# Editing a nanobody against a bacterial KTSC domain-containing protein

The surface that the nanobody covered on its target, a bacterial KTSC domain-containing protein, was a patch of strands and neighbouring loops. It offered aromatic rings and prolines to pack against, along with charged side chains and exposed backbone.

The target sequence was: MRRVPTESSAVSSVGYDPKTRSLDVEYAGGIVYRYYPVPDRVWRQLLAAESKGRFVNARIRDAYPFRRLG

The starting nanobody (VHH) sequence was: EVQLVESGGGLVRAGGSLRLSCAASLRTFSSDDYIMGWFRQDPGKEREFVAAIHWSDGSTSYPDSVKGRFTISKDNARNAVYLQMNNLKPEDTAVYYCAVLRYEDESDPYKEYWGQGTQVTVSS

Computed backbone of the complex, before any changes:
């Protein structure tokens, strides 16, 4: 999965795999969480968001099952 | 085909507890690469994630709204999950749905299976 850097201090990068509907979020400090299943439309909204860190906190973090990747 | 049967819902006073059960009639997969969990929905609102457990390693996840109050557990032999709900609040009133979410590598498509739902009502 490819991740793109963000401008957020709390979220370092984000990536999405539409085949598995998996959203990977790298937080400051290098911890990566995988959220799934995340709809493709929510990924597009995240990409368009003014603040990706705020979007993740408001729309992702408490909305989808997740596990820590490492 | 996967069939999910929820039970354990009902009416309870605020501060009380309920335990939900969900049994899955699954075909044996060659892999335990799936999530079993609970979602809830009020009329007129979108379905909300409540609790999930990854079958392979037992790792759990919860939204902040229920963390510390709800606990998901599994029974491998019965292909079942349980949701212990403590310190219930009127805001927890909803239809609770059991789900199996089969995530995959590049060769298998993603699949979702949902139960019929069980009503939980928390009175003040």
């Amino acid at each position: 999965m490819r991740r793109v850097p963000t401008e957020s201090s709390a979220v370092s990068s984000v990536g999405y795999d539409p085949k598995t509907r998996s959203l990977d979020v790298e937080y400051a400090g290098g911890i990566v969480y995988r959220y799934y299943p995340v709809p493709d439309r929510v990924w597009r909204q995240l990409l368009a968001a003014e603040s990706k860190g705020r979007f993740v906190n408001a729309r992702i973090r408490d909305a989808y099952p997740f596990r820590r990747l490492g | 085909e996967v069939q999910l049967v929820e039970s354990g819902g009902g009416l309870v006073r605020a501060g009380g507890s309920l335990r939900l059960s969900c049994a899955a009639s699954l075909r044996t997969f060659s892999s335990d690469d799936y999530i079993m969990g609970w979602f809830r929905q009020d009329p007129g609102k979108e379905r909300e994630f409540v609790a999930a457990i990854h079958w392979s390693d037992g790792s759990t996840s919860y939204p902040d709204s229920v963390k510390g109050r709800f606990t998901i557990s599994k029974d491998n032999a019965r292909n079942a999950v349980y949701l212990q709900m403590n310190n219930l609040k009127p805001e927890d009133t909803a239809v609770y749905y059991c789900a199996v979410l089969r995530y995959e590598d590049e060769s298998d498509p993603y699949k979702e299976y949902w139960g019929q739902g069980t009503q939980v009502t928390v009175s003040s």

Numbering runs sequentially along each chain and follows no antibody scheme. At the start, the binder's framework residues Phe39 and Phe49 lay against target Pro65. In CDR2, the second of the binder's variable loops, Ser61 hydrogen-bonded to the backbone of target Phe66, and Asp57 formed a salt bridge with target Arg67. CDR3 covered target Arg21, Tyr36 and Pro37.

Every structure and binding outcome here was computed, and nothing was measured. Each step edited the best design so far, called the baseline, and edited residues always belonged to the binder.

Step 1. Serine in place of Tyr34, with lysine in place of Leu101, appeared to impair predicted binding. Binder Tyr34 had made no consistent contact, whereas Leu101 had rested on target Pro37. A charged lysine may have suited that nonpolar ring poorly, but the variant could not be placed reliably on the target, and the effects of the two edits could not be separated.

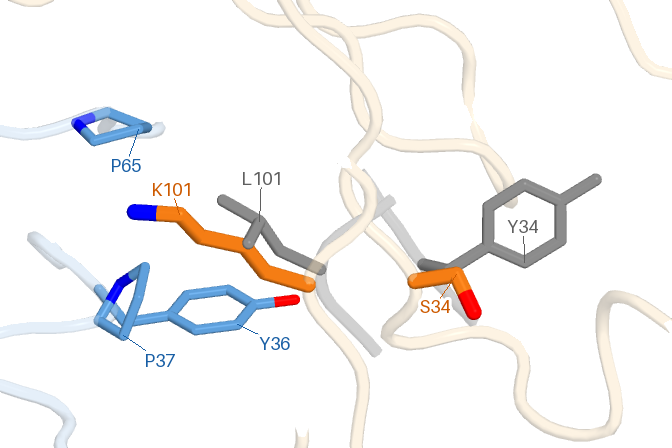
Lysine in place of Leu101 and serine in place of Tyr34, with old side chains gray, new ones orange, and target Tyr36, Pro37 and Pro65 blue. Each close-up shows one of several predicted models, with close polar atoms joined by dashes; the text counts only contacts that most of the models share.

Step 2. Engineered into the baseline, arginine in place of Ser61 and alanine in place of Leu101 greatly loosened predicted binding. No dependable pose emerged. Arginine may have been too long for the spot where serine bonded to the backbone of target Phe66, and alanine offered less surface to target Pro37. Either edit could have been responsible.

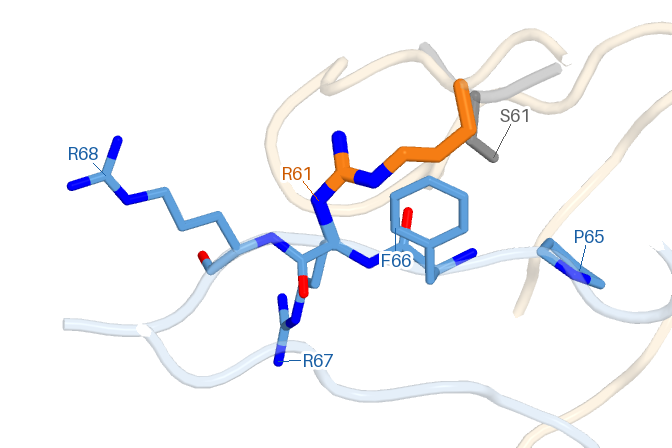
Arginine in place of Ser61, with target Pro65, Phe66, Arg67 and Arg68.

Step 3. The verdict on tryptophan in place of Asp57 was reduced predicted binding. The aspartate had paired its negative charge with target Arg67, which a bulky, neutral indole could not do. Losing that salt bridge was a plausible cause, although the variant's position was too uncertain to reveal new contacts.

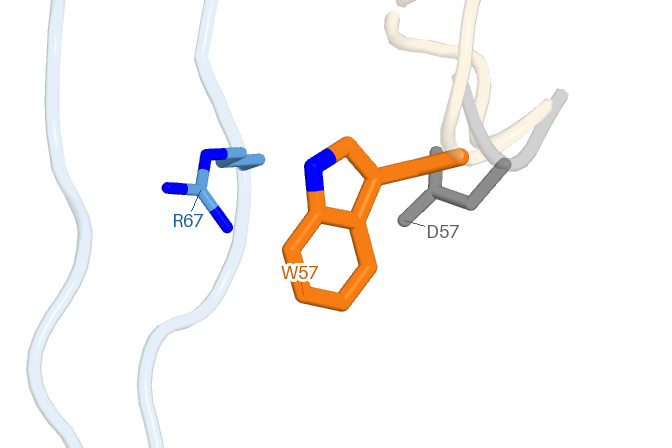
Tryptophan in place of Asp57, with target Arg67.

Step 4. Threonine in place of Ser59 left the binder's predicted hold about as it was. Both small hydroxyl side chains only grazed target Arg67, so the added methyl group seemed to find little to do. Elsewhere, binder Tyr110 lost its packing against target Tyr36. The starting design remained the baseline.

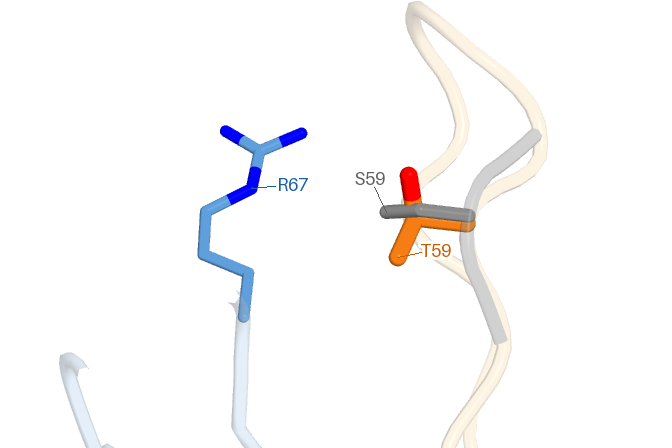
Threonine in place of Ser59, with target Arg67.

Step 5. With aspartate in place of Glu106, predicted affinity came out flat. The edit shortened this CDR3 side chain while keeping its charge. Both acids made only glancing contact with target Lys19, so there was apparently little to gain or lose, and the edit was not kept.

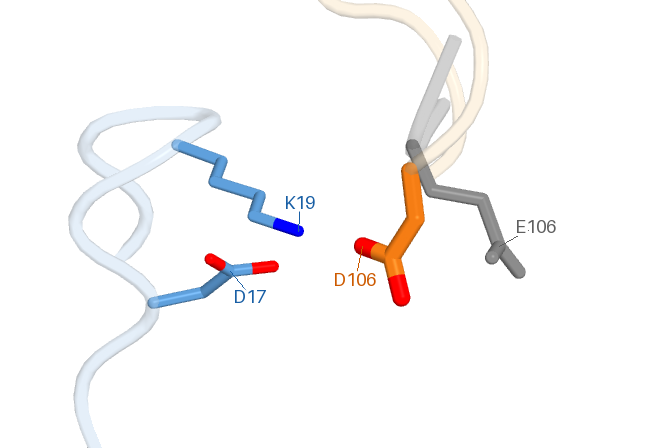
Aspartate in place of Glu106, with target Asp17 and Lys19.

Step 6. Once serine stood in place of Asp105 and aspartate in place of Glu112, the binder was predicted to grip more tightly than the baseline. Binder Glu112 had only brushed target Arg21, but Asp112 formed a salt bridge with it, perhaps because the shorter chain positioned the charge better. Position 105 made no lasting contact before or after, and binder Tyr110 came away from target Tyr36 and Pro37. The salt bridge was an attractive explanation, but neither edit was tested alone. Both were carried forward.

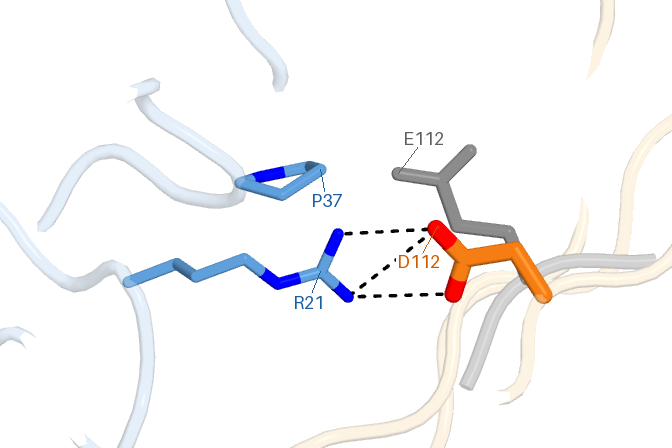
Aspartate in place of Glu112, with target Arg21 and Pro37.

Step 7. Aspartate in place of Ser56, with asparagine in place of Asp57, appeared to have no real effect on predicted binding. In this baseline, both original residues only skimmed target Arg67. The new Asp56 formed a salt bridge with that arginine and binder His54 gained a hydrogen bond to it, while Asn57 stayed at its fringe. An acid next door may have compensated for the one removed. Neither edit was adopted.

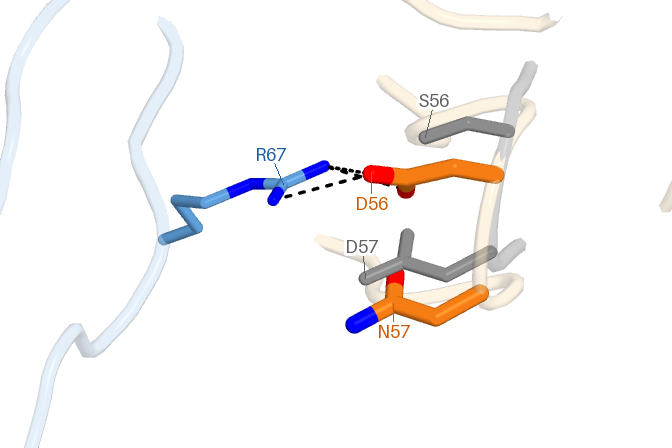
Aspartate in place of Ser56 and asparagine in place of Asp57, with target Arg67.

Step 8. Built into the baseline, arginine in place of Asp57 loosened predicted binding severely. Although the aspartate's contact with target Arg67 had been light, the edit reversed the charge next to a positive side chain. Repulsion was a reasonable inference, but there was no trustworthy pose in which to check it.

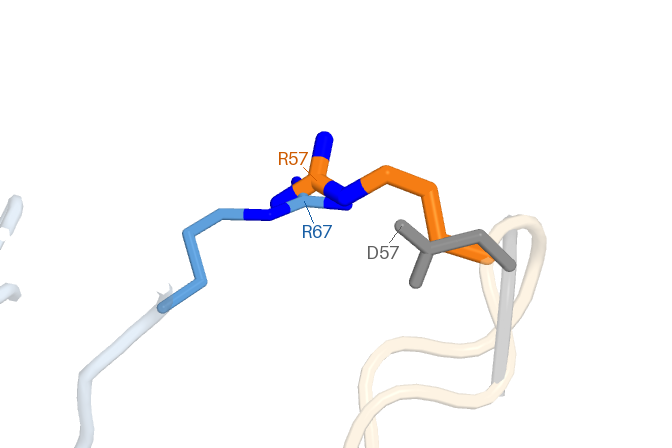
Arginine in place of Asp57, with target Arg67 and the variant laid onto the earlier design's pose.

Step 9. For tyrosine in place of Ser59, the verdict was improved predicted binding. Serine had scarcely reached target Arg67, whereas tyrosine packed against it and hydrogen-bonded to the backbone of target Arg68. A broad ring tipped with a hydroxyl apparently spanned a gap that neither serine nor threonine could. Tyr59 joined the baseline, in which binder Asp57 again formed its salt bridge with target Arg67.

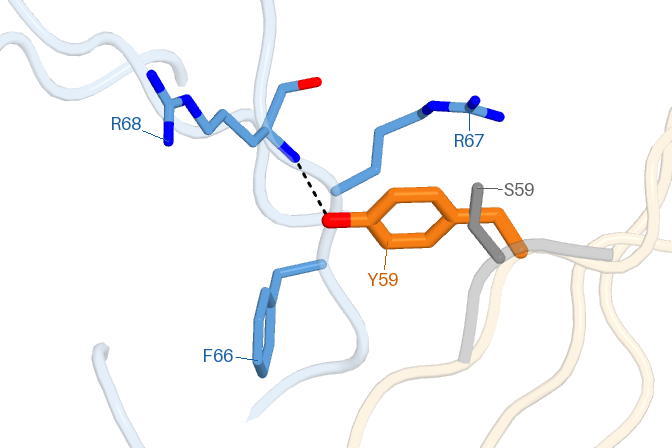
Tyrosine in place of Ser59, with target Phe66, Arg67 and Arg68.

Step 10. Methionine in place of Ser61 and tryptophan in place of Arg102 left the predicted hold far looser. Methionine packed against target Pro65 and Phe66 but lacked serine's hydrogen bond to the backbone. The main chain of binder Arg102 had bonded to target Tyr36, which tryptophan hardly met. The binder also moved: His54 and Tyr59 picked up contacts with target Phe66, while Asp57 lost its salt bridge and Tyr59 let go of target Arg67 and Arg68. The cost could not be divided between the edits.

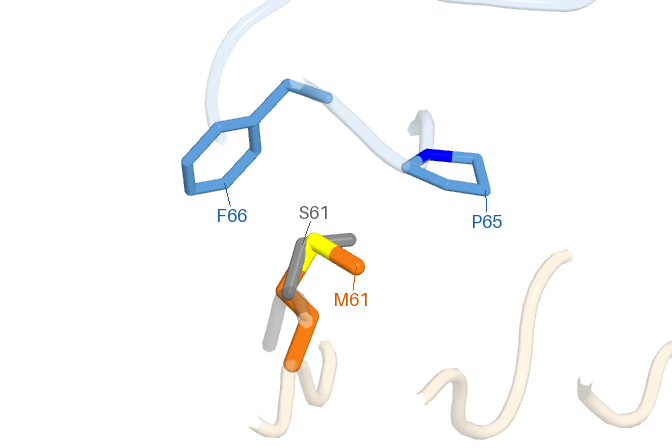
Methionine in place of Ser61, with target Pro65 and Phe66.

Step 11. With leucine in place of Ser61, predicted affinity went sharply down. Like methionine, leucine lay against target Pro65 and Phe66 without the hydrogen bond, and the binder was displaced. New contacts appeared, including a salt bridge from binder Asp33 to target Arg67, but binder Ile35, Ala52 and Asp57 lost their respective interactions with target Tyr36, Pro65 and Arg67. This single edit suggested that the small, polar serine helped seat the whole interface.

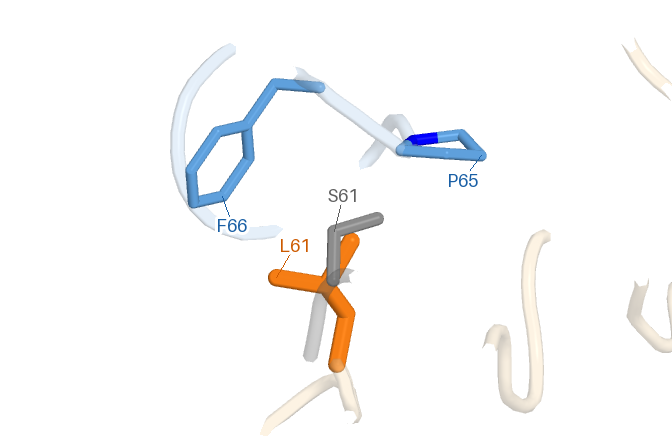
Leucine in place of Ser61, with target Pro65 and Phe66.

Step 12. Once it carried serine in place of Tyr59 and phenylalanine in place of Asp112, the binder was expected to grip far more loosely than the baseline. The edits removed both the tyrosine that reached target Arg67 and Arg68 and the charge that paired with target Arg21. No convincing pose remained. Step 9 implied a cost for returning to serine, but the phenylalanine's share was unknown.

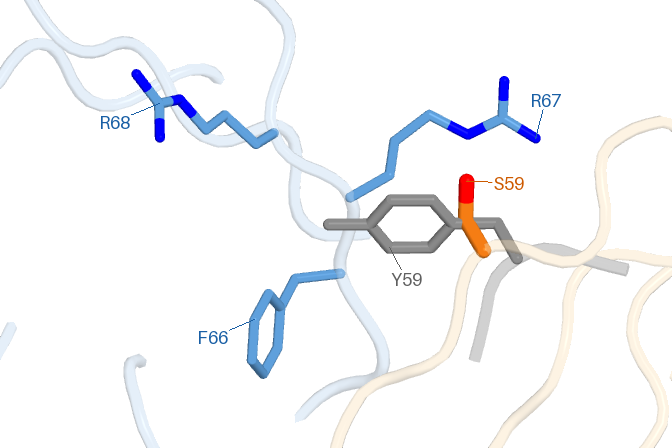
Serine in place of Tyr59, with target Phe66, Arg67 and Arg68.

Step 13. Methionine in place of Glu106 appeared to make little difference to predicted binding. In this baseline the glutamate packed against target Lys19 and formed a salt bridge with it, whereas methionine found no regular partner. Binder Tyr103 gained a hydrogen bond to target Arg34. That bond may have offset the loss, or the salt bridge may have been worth little, as is common for those exposed to water. Glu106 stayed.

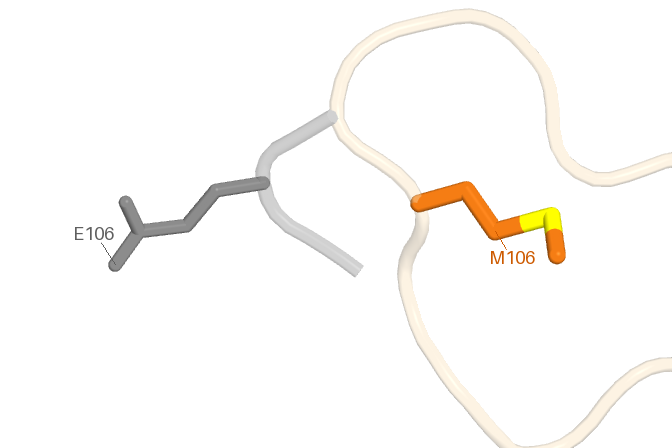
Methionine in place of Glu106, with the old binder laid onto the new pose and no target residue near enough to draw.

Step 14. Introduced together, threonine in place of Asp57 and aspartate in place of Tyr110 loosened predicted binding. Binder Asp57 had been paired with target Arg67, while Tyr110 had only grazed target Arg21. Neither replacement kept in touch with the target. The salt bridge looked like the greater loss, though this step alone could not establish that.

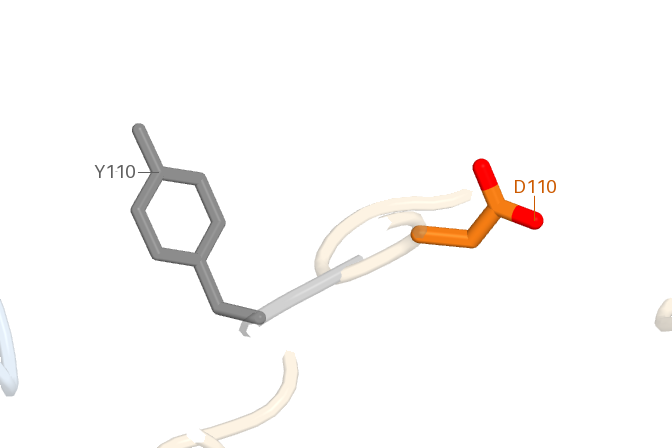
Aspartate in place of Tyr110, with the old binder laid onto the new pose and no target residue within drawing range.

Step 15. The verdict on phenylalanine in place of Tyr59, combined with threonine in place of Ser61, was greatly reduced predicted binding. Both new side chains rested on target Phe66, but the hydrogen bonds to the backbone of target Arg68 and Phe66 were gone. Phenylalanine had no hydroxyl, and threonine's methyl branch may have kept its own from lining up. New bonds from binder His54 to target Arg67 and binder Tyr103 to target Arg34 evidently did not compensate.

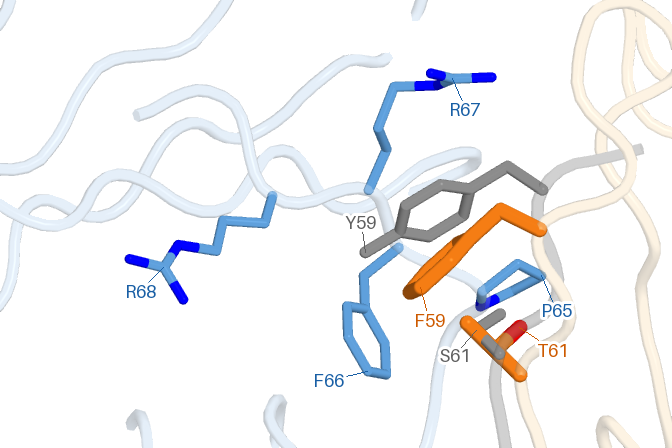
Phenylalanine in place of Tyr59 and threonine in place of Ser61, with target Pro65, Phe66, Arg67 and Arg68.

Step 16. Tyrosine in place of Asp57 left the modelled hold much looser than the baseline's. The salt bridge with target Arg67 gave way to a faint contact, and binder Tyr59 lost its bond to the backbone of target Arg68, although binder Leu101 gained a backbone hydrogen bond to target Tyr36. As with tryptophan earlier, a large ring seemed a poor substitute for the acid.

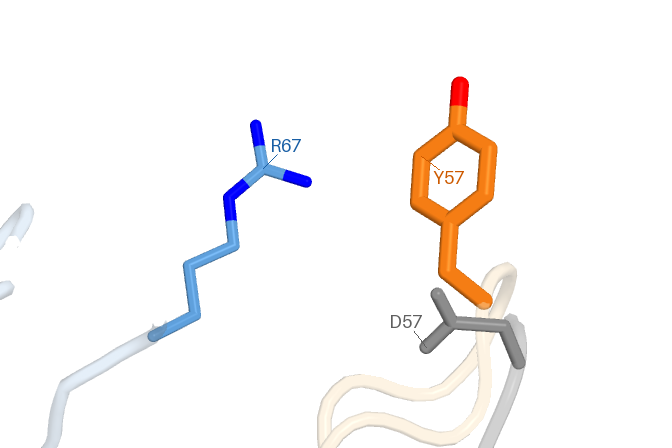
Tyrosine in place of Asp57, with target Arg67.

Step 17. With aspartate in place of Tyr110 as the only edit, predicted affinity stayed level. The marginal contact with target Arg21 disappeared at no evident cost, which pointed to the replacement of binder Asp57 as the likely cause of the decline in step 14. The baseline kept Tyr110.

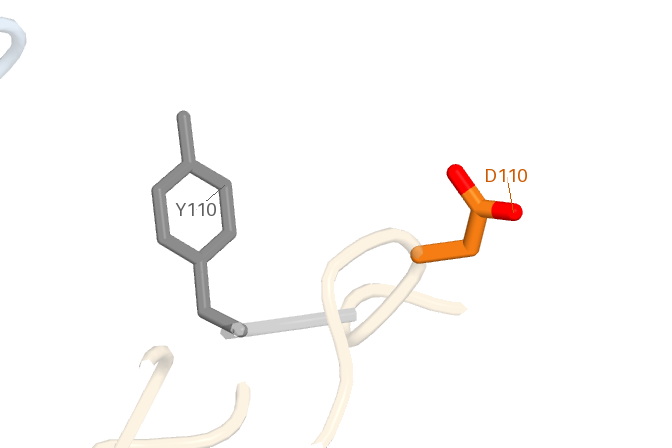
Aspartate in place of Tyr110, with the old binder overlaid on the new pose and no target residue close enough to show.

Step 18. Given phenylalanine in place of Tyr59 and valine in place of Tyr110, the binder was predicted to grip more loosely. Phenylalanine lay against target Arg67 and Arg68 but made no hydrogen bond, while valine packed against target Arg21 and Tyr36. Because position 110 had tolerated aspartate, the missing hydroxyl at position 59 was the likelier cause, though it was never tested in isolation.

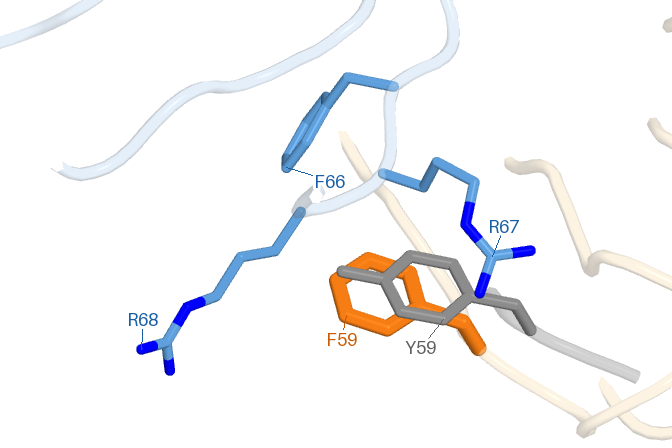
Phenylalanine in place of Tyr59, with target Phe66, Arg67 and Arg68.

Step 19. Phenylalanine in place of Leu101 appeared to improve predicted binding. Both side chains packed against target Tyr36 and Pro37, so the contacts alone did not explain the gain. Aromatic rings often sit well against proline and tyrosine, and the broader, flatter side chain may have covered them more fully. The edit was kept.

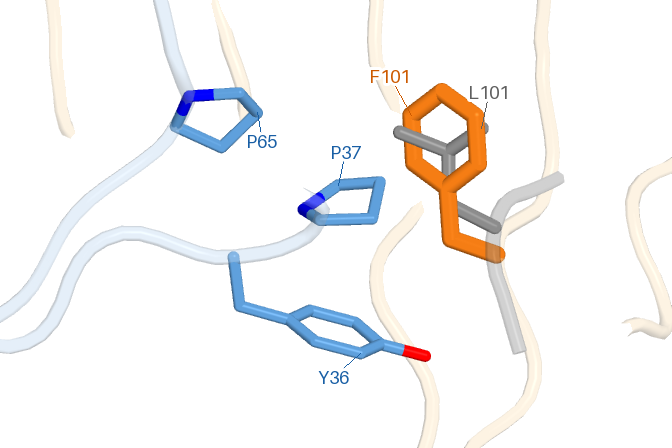
Phenylalanine in place of Leu101, with target Tyr36, Pro37 and Pro65.

The best design overall came from step 19 and carried tyrosine in place of Ser59, phenylalanine in place of Leu101, serine in place of Asp105 and aspartate in place of Glu112. Its predicted binding was far better than the starting design's, although confidence in the modelled interface was only moderate.

Its sequence was: EVQLVESGGGLVRAGGSLRLSCAASLRTFSSDDYIMGWFRQDPGKEREFVAAIHWSDGYTSYPDSVKGRFTISKDNARNAVYLQMNNLKPEDTAVYYCAVFRYESESDPYKDYWGQGTQVTVSS

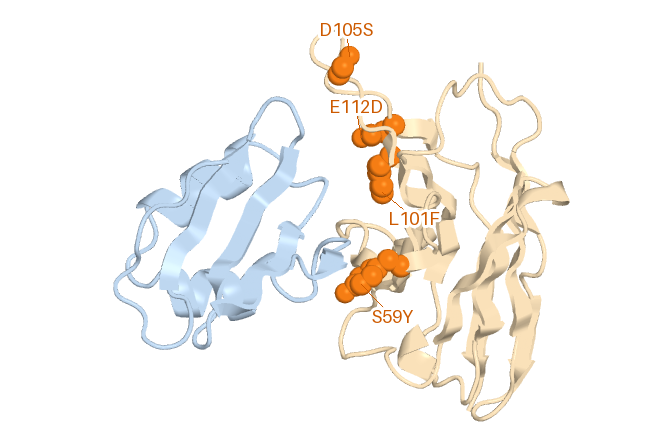
The whole final complex, with the target pale blue, the binder pale orange, and side chains that differ from the start as orange spheres.

Against this target, the predictions favored a binder that hydrogen-bonded to the backbone of the strand running from target Phe66 to Arg68. Serine suited binder position 61, where space seemed tight, and tyrosine suited position 59, where both reach and a hydroxyl appeared useful. Beside them, binder Phe39, Phe49 and Ala52 supplied nonpolar packing around target Pro65, though no edit tested them.

The predictions also favored an aromatic ring at binder position 101, over target Tyr36 and Pro37, and short acids facing the target's arginines. Binder Asp57, or possibly an aspartate at position 56, suited target Arg67. Binder Asp112 paired with target Arg21, though its benefit was seen only together with Ser105. Binder positions 106 and 110 tolerated the single edits tried. The changes to avoid were a larger side chain at position 61, an aromatic or positive one at position 57, and loss of the tyrosine at position 59. Lysine and alanine at position 101 also looked unfavorable, on the weaker evidence of paired edits.